The target was a STAS-like domain-containing protein from Pasteurella, possibly a single domain of it: METVKILEILGDSPMARSQAKTIAKILPHQGNIQVDFKDVQIVGQGFADQLFRVFKNEHPNVNLIPINMSEDVEFMVRHVGGI

The starting binder was this nanobody: QVQLVESGGGLVQPGGSLRLSCAASGSIGYFIAMGWYRQAPGKQRELVAHILGYVIPEYADSVKGRFTISRDNAKNTVYLQMNSLKPEDTAVYYCNEEVDPSEDPDSEPLEIEDSWGQGTQVTVSS

Predicted starting complex, target first:
């Protein structure tokens, strides 16, 4: 299972859809992927939507598993993805 | 406004090494990538190496195993270590920064903005 660490790649407050596309470039197109939000303070709605809805719709065999979310990050991920 | 200050070019013999550096300041928007392109006489500018976000390196096939890109995030500086240099590496090397300039991060950007340094000459000759 692959793990992608958001803090290391984008810092503590990824906001933009374009930043989510940066993550999407390095993700596998199938399988279970942990998305590690440790020490990420907030995410933007555009970032979360691009990653958890748009990318997932483009690659239906991918399962993104968010872990280590703050309350604010979890709120946004649930808001866009319906988890 | 963005300023990219690059250094480290020069003349070396085949098999030699050089290290380029580029420091960024004044960037506005959502950071995407930073790195190096090169342009040889009569050729189009081509990617050499860049770092996506703060940590993910990408390399052109022609330099893999010989060149290493790294980033010092505290200084907003990228370095290109060029080893085993060949005459075909001769070019002007340009620092590049890619930024999403959008005021609304929730929208698809119309364009990703590229900023460029002035270029530094690398010449590999016996």
């Amino acid at each position: 299972m692959e793990t992608v660490k958001i803090l290391e790649i984008l810092g503590d407050s990824p906001m933009a859809r374009s930043q989510a596309k940066t993550i999407a470039k390095i993700l596998p197109h199938q399988g279970n992927i942990q998305v590690d939000f440790k020490d990420v303070q907030i995410v933007g709605q555009g970032f979360a939507d691009q990653l958890f809805r748009v990318f997932k719709n483009e690659h239906p065999n991918v399962n993104l598993i968010p872990i280590n979310m703050s309350e604010d990050v979890e709120f946004m991920v649930r808001h866009v993805g319906g988890i | 406004q963005v300023q990219l200050v690059e250094s480290g070019g020069g003349l070396v013999q085949p098999g030699g090494s050089l290290r380029l550096s580029c420091a960024a300041s004044g960037s506005i928007g959502y950071f995407i990538a930073m790195g190096w392109y090169r342009q040889a006489p009569g050729k189009q500018r081509e990617l050499v190496a860049h770092i996506l976000g703060y940590v993910i390196p990408e390399y052109a096939d022609s330099v893999k195993g010989r060149f290493t890109i790294s980033r010092d995030n505290a200084k907003n500086t990228v370095y290109l270590q060029m080893n085993s240099l060949k005459p075909e590496d001769t070019a002007v090397y340009y620092c590049n920064e890619e930024v999403d300039p959008s005021e609304d991060p929730d929208s698809e950007p119309l364009e990703i903005e590229d900023s460029w340094g002035q270029g530094t000459q690398v010449t590999v000759s016996s």

The site comprised helical target residues E8 to L10, R17 to Q19, K21, T22, K25, I26, Q45, G46, Q50 and V54, with loop residues G11, M15 and A16. Numbering runs sequentially along each chain and follows no antibody scheme. Every structure here, and every gain or loss of binding, was computed rather than measured.

In the starting model, the binder's CDR1 laid Y30 against target M15, A16 and Q19, and I32 against target S18. In CDR2, Y54, V55 and I56 gathered around target I9, with a main-chain hydrogen bond from Y54. In CDR3, D100 hydrogen-bonded to target S18, P105 and D106 to target R17, and E108 formed a salt bridge with target K21. Each candidate was compared with its parent, the best design up to that point.

On the matter of G to S at position 53, P to L at position 105 and E to D at position 108, predicted binding suffered badly. No reliable pose emerged. In the parent, P105 had rested on target M15 and A16 while E108 reached target K21. Losing proline's rigidity or shortening the acid could each have unsettled CDR3.

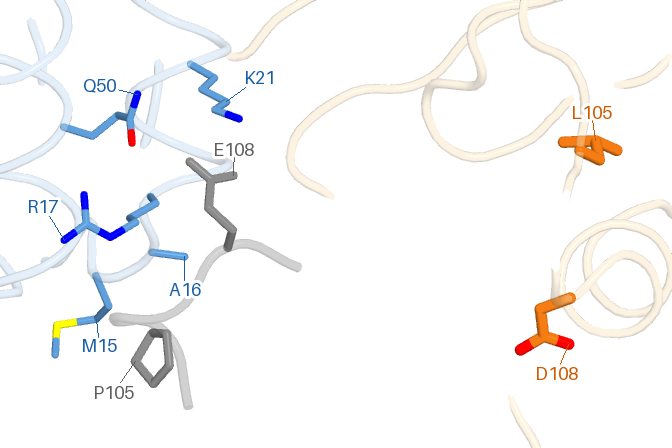
P to L at position 105 and E to D at position 108 on the parent's pose, with old side chains gray, new ones orange and target residues, including M15, R17 and K21, blue. The close-ups each come from a single predicted structure, whose polar contacts are dashed; the text follows the consensus of the predictions, so the two can differ.

Looking at F to L at position 31, G to I at position 53 and D to N at position 106, the computed verdict was strongly unfavorable. The binder could not be placed with confidence. Its G53 had grazed target I9, L10 and T22, where a branched side chain may not have fitted. Asparagine also removed a negative charge beside target R17.

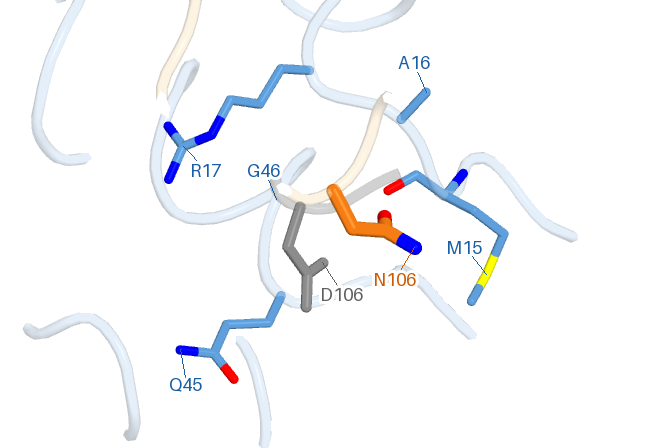
D to N at position 106, near target R17, Q45 and G46.

Had the binder taken on I to L at position 56, D to G at position 100 and P to F at position 105, the expected result would have been a large loss of binding. The model offered no dependable complex. Glycine lacked the carboxylate that had hydrogen-bonded to target S18, while leucine reshaped a side chain that had fitted against target I9 and I26.

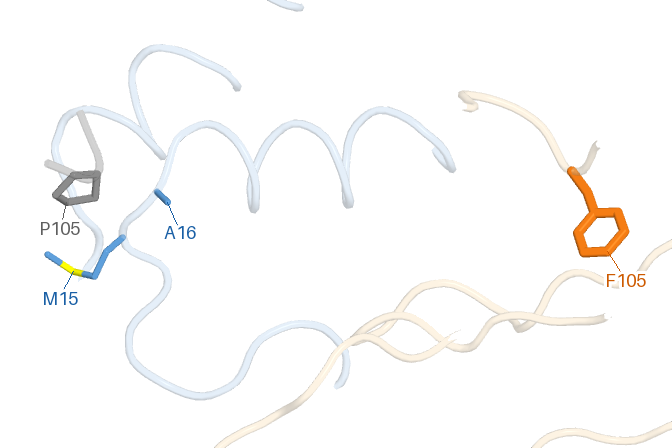
P to F at position 105, overlaid on the parent's pose beside target M15 and A16.

For the candidate with I to D at position 32, S to G at position 107 and P to A at position 109, predicted affinity declined sharply. Its pose was uncertain. Binder I32 had leaned on target S18, and an aspartate there may have been costly to strip of water. The other two edits, at residues that only brushed the target, probably made CDR3 more flexible.

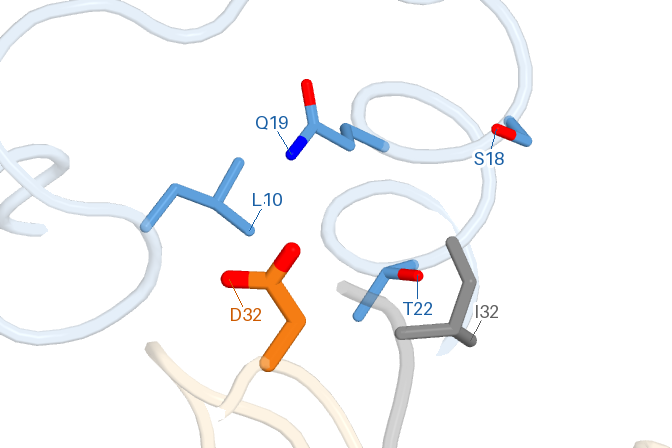
I to D at position 32 on the parent's pose, among target L10, S18, Q19 and T22.

As for L to K at position 52, Y to L at position 54 and S to G at position 107, modelled binding suffered heavily. No convincing arrangement was found. Binder L52 had lain near target K25, so a lysine risked charge repulsion, and leucine may have been a poor substitute for the tyrosine against target I9 and L10.

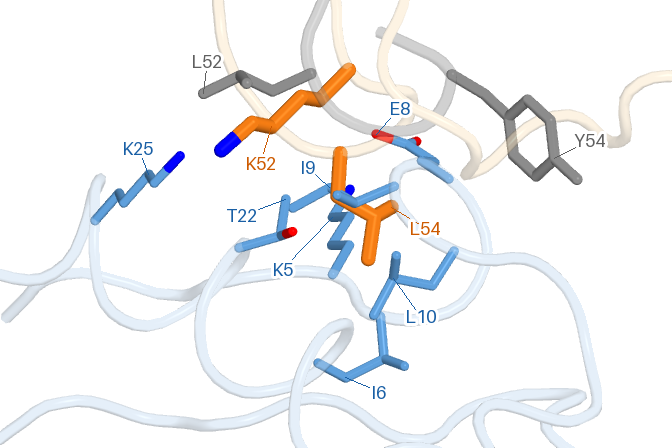
Y to L at position 54 and L to K at position 52 on the parent's pose, near target I9, L10 and K25.

With F to H at position 31, I to V at position 32 and G to A at position 53, the predicted verdict was very unfavorable. Modest as these edits were, they left no trustworthy pose. Valine trimmed the residue touching target S18, and alanine added a methyl near target I9. Every replacement of binder G53 had now fared badly, suggesting a need for glycine's size or backbone freedom, though none was tested alone.

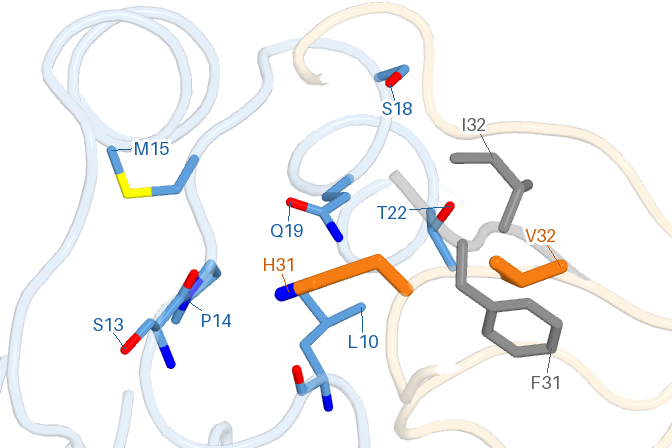
I to V at position 32 and F to H at position 31 on the parent's pose, near target M15, S18 and Q19.

Adopting F to W at position 31, L to I at position 52 and E to D at position 108 was predicted to bring a severe loss of binding. The complex was not reliably modelled. Of the three original residues, only E108 had made substantial contacts, with target R17 and K21. Aspartate, one methylene shorter, may have fallen short of the lysine.

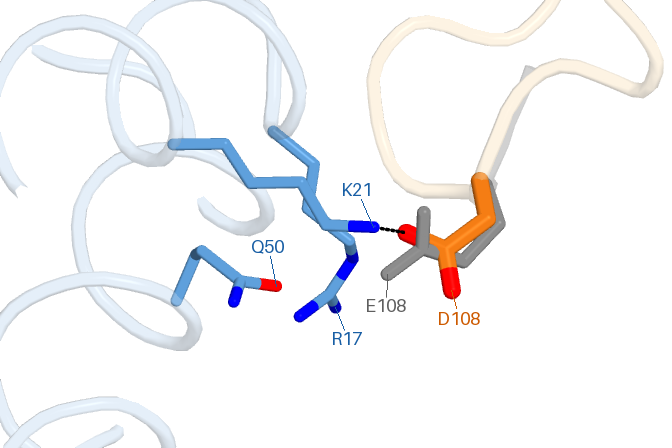
E to D at position 108, with target R17, K21 and Q50.

For V to Y at position 55, I to M at position 56 and P to V at position 105, computed affinity fell steeply. There was no credible pose to inspect. Binder V55 and I56 had formed a compact surface against target E8, I9 and I26, which a bulky ring and a flexible methionine may have spoiled. The proline on target M15 was gone too.

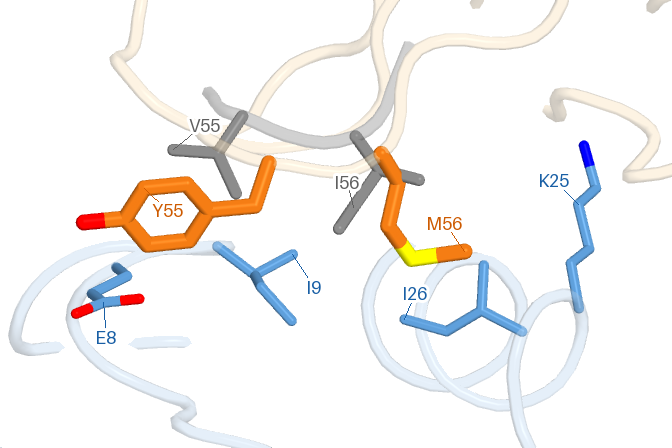
V to Y at position 55 and I to M at position 56 on the parent's pose, against target E8, I9 and I26.

On the matter of V to L at position 55 and D to E at position 100, predicted binding improved. Binder L55 kept the contacts with target E8 and I9. E100 retained the hydrogen bond to target S18 and added another to that residue's backbone, plausibly through its longer reach, while binder Y30 slipped off target Q19. Neither edit was isolated, and both passed into the new parent.

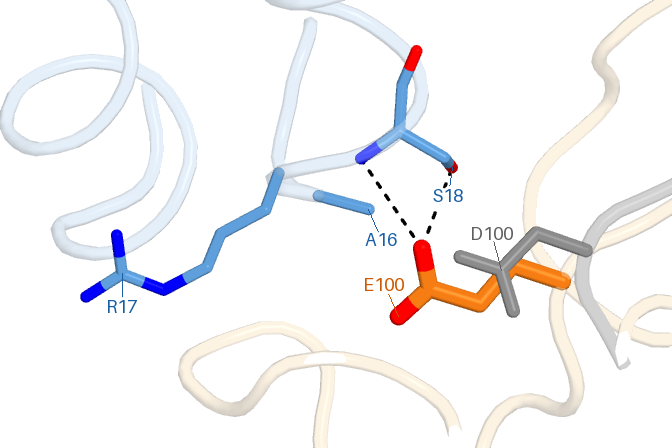
D to E at position 100, beside target A16, R17 and S18.

Looking at Y to E at position 30, S to N at position 107 and E to Y at position 108, the computed verdict was decidedly unfavorable. The binder found no well-defined position. Glutamate put a charge where a ring had covered the nonpolar target residues M15 and A16, and tyrosine at 108 could not preserve the salt bridge to target K21.

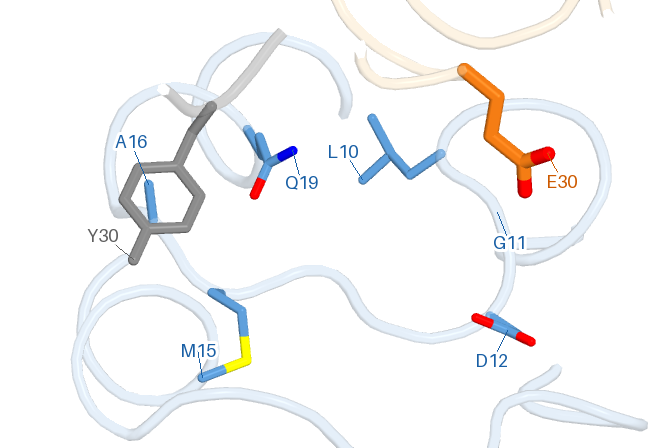
Y to E at position 30 on the parent's pose, near target D12, M15 and A16.

Taking on S to N at position 107, E to Y at position 108 and L to E at position 110 gave a predicted improvement in binding. Binder E110 took over the salt bridge to target K21, where leucine had made no lasting contact. Y108 lay against target R17, a common pairing of ring and arginine, and N107 had no stable partner. Elsewhere, binder F31 gained a backbone hydrogen bond to target Q19, and binder E103 and E100 replaced P105 on target M15 and A16.

All three edits were carried forward. Since two were shared with the previous candidate, that failure probably reflected glutamate at 30, the missing partner for target K21, or both.

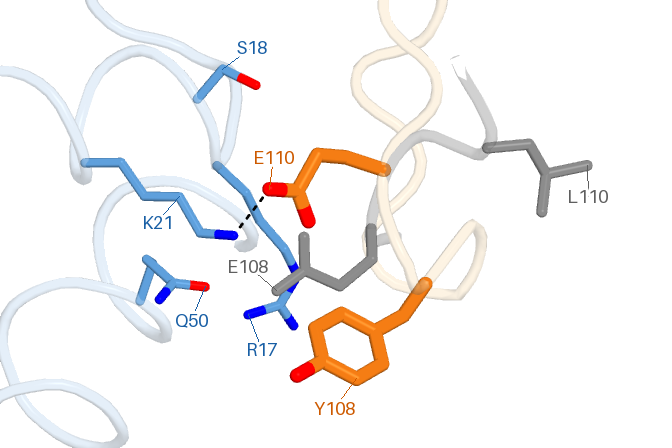
E to Y at position 108 and L to E at position 110, with target R17, S18 and K21.

For the candidate with Y to E at position 30, F to Y at position 31 and S to D at position 102, modelled affinity dropped greatly. No pose was dependable. Binder S102 had held no steady contact, and F31 had bonded through its backbone, so I suspected the loss of the ring on target M15 and A16.

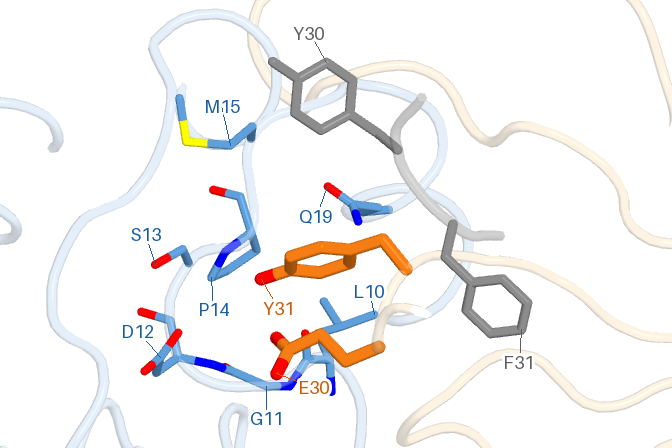
Y to E at position 30 and F to Y at position 31 on the parent's pose, near target D12, M15 and Q19.

As for Y to F at position 30, I to K at position 32 and L to A at position 55, predicted binding suffered greatly. The docking was uncertain. Lysine introduced a charge where isoleucine had touched target S18, as aspartate had earlier, and alanine gave up most of the side chain covering target E8 and I9.

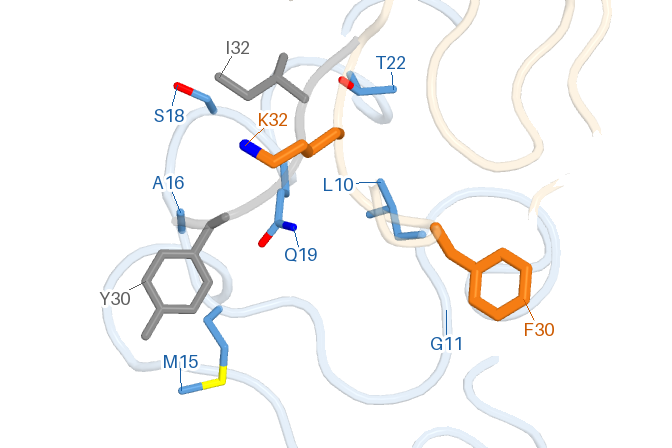
Y to F at position 30 and I to K at position 32 on the parent's pose, near target M15, S18 and T22.

Looking at F to Y at position 31, P to V at position 101 and D to T at position 114, the computed verdict was favorable. The edited residues' contacts did not explain why: Y31 kept the backbone bond to target Q19, and V101 and T114 had no persistent partners. The effect may have been indirect, since binder L52, E100 and D106 settled against target K25, S18 and Q45, respectively, while binder E103 left target M15 and P105 left target Q45. This candidate became the parent.

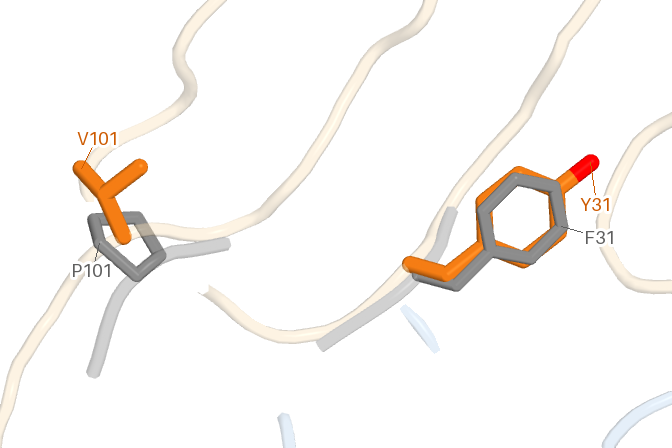
F to Y at position 31 and P to V at position 101, with no target residue close enough to draw.

Had the binder taken on Y to F at position 31, L to D at position 52 and Y to S at position 54, the expected result would have been a major loss of binding. D52 made a salt bridge with target K25, but S54 lost tyrosine's main-chain bond to target I9 and its cover of target I9 to G11. Binder L55 and I56 also came off target I9, and F31 no longer bonded to target Q19. One new ion pair apparently could not make up for the loosened CDR2.

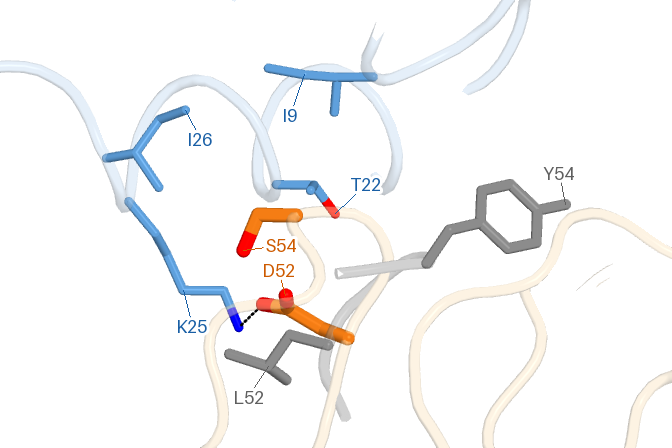
Y to S at position 54 and L to D at position 52 near target I9, K25 and I26, with the parent laid onto the new pose.

For Y to E at position 30, Y to A at position 54 and I to G at position 56, predicted affinity declined drastically. No reliable complex remained. The edits stripped large side chains from two nonpolar patches at once, around target M15 and around target I9 and I26, probably sacrificing much of the buried surface.

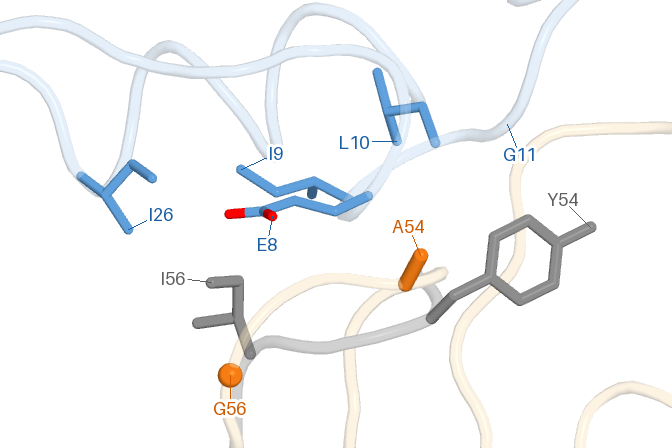
Y to A at position 54 and I to G at position 56 on the parent's pose, beside target I9, L10 and I26.

On the matter of Y to W at position 30, L to W at position 52 and Y to Q at position 108, modelled binding suffered. Both tryptophans kept their predecessors' contacts, but Q108 let go of target R17, which binder E110 now touched. Binder E58 also lost a salt bridge with target K25, perhaps crowded out by W52. Either loss could have contributed, and the parent stood.

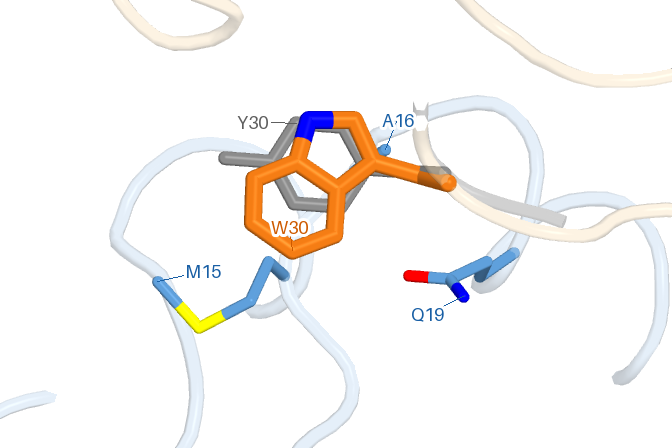
Y to W at position 30, against target M15, A16 and Q19.

With Y to F at position 31, L to V at position 55 and E to D at position 100, the predicted verdict was strongly unfavorable. All three restored starting residues. F31 and V55 kept their partners, whereas D100 lost both the contact with target A16 and the bond to the backbone of target S18. Binder Y54 also left target G11, and new contacts elsewhere did not compensate. This suggested that glutamate's reach mattered, without isolating it.

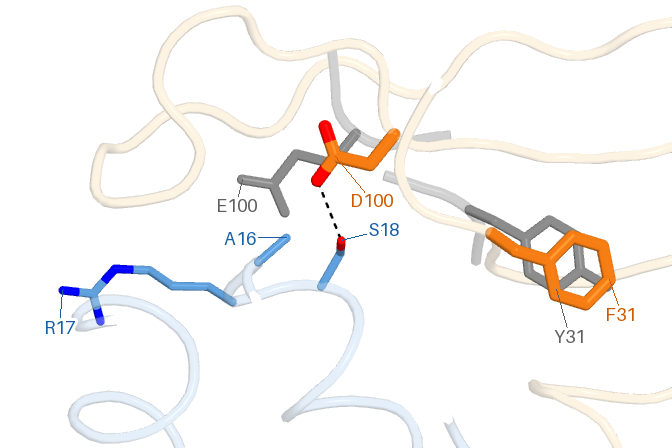
E to D at position 100 and Y to F at position 31, with target A16, R17 and S18.

The best design overall combined F to Y at position 31, V to L at position 55, D to E at position 100, P to V at position 101, S to N at position 107, E to Y at position 108, L to E at position 110 and D to T at position 114. It was predicted to bind far better than the start, with a confidently modelled interface.

Its sequence was: QVQLVESGGGLVQPGGSLRLSCAASGSIGYYIAMGWYRQAPGKQRELVAHILGYLIPEYADSVKGRFTISRDNAKNTVYLQMNSLKPEDTAVYYCNEEVEVSEDPDNYPEEIETSWGQGTQVTVSS

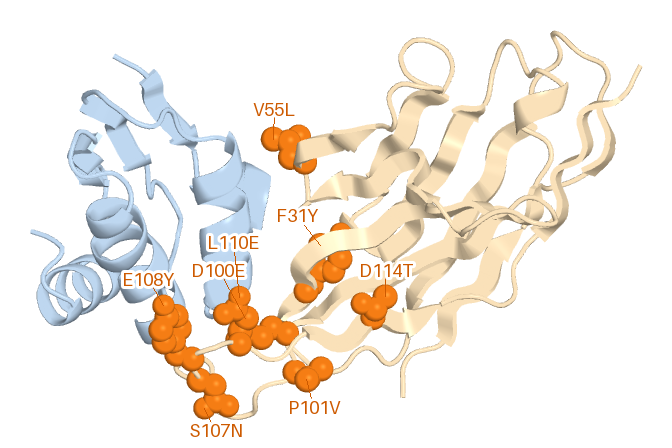
The whole final complex, with the target pale blue, the binder pale orange and side chains that differ from the start as orange spheres.

The predictions favored a binder that covered two nonpolar patches and met the polar residues around them. Binder Y54, L55 and I56 enclosed target I9, secured by a main-chain hydrogen bond, and an aromatic residue at 30 covered target M15 and A16. Target S18 was served by a nonpolar I32 and by a glutamate at 100 long enough to reach its backbone. Binder Y31 bonded through its backbone to target Q19, and D106 held target Q45 and G46. Among the target's basic residues, K21 and K25 paired with binder glutamates at 110 and 58, and R17 lay against a tyrosine at 108.

The predictions disfavored candidates that put an acid at binder position 30 or either charge at 32, replaced G53, shrank the side chains at 54 to 56, or left target K21 without an acid in reach. Because the edits always came in groups, these were patterns across candidates, and no single substitution was shown to be responsible.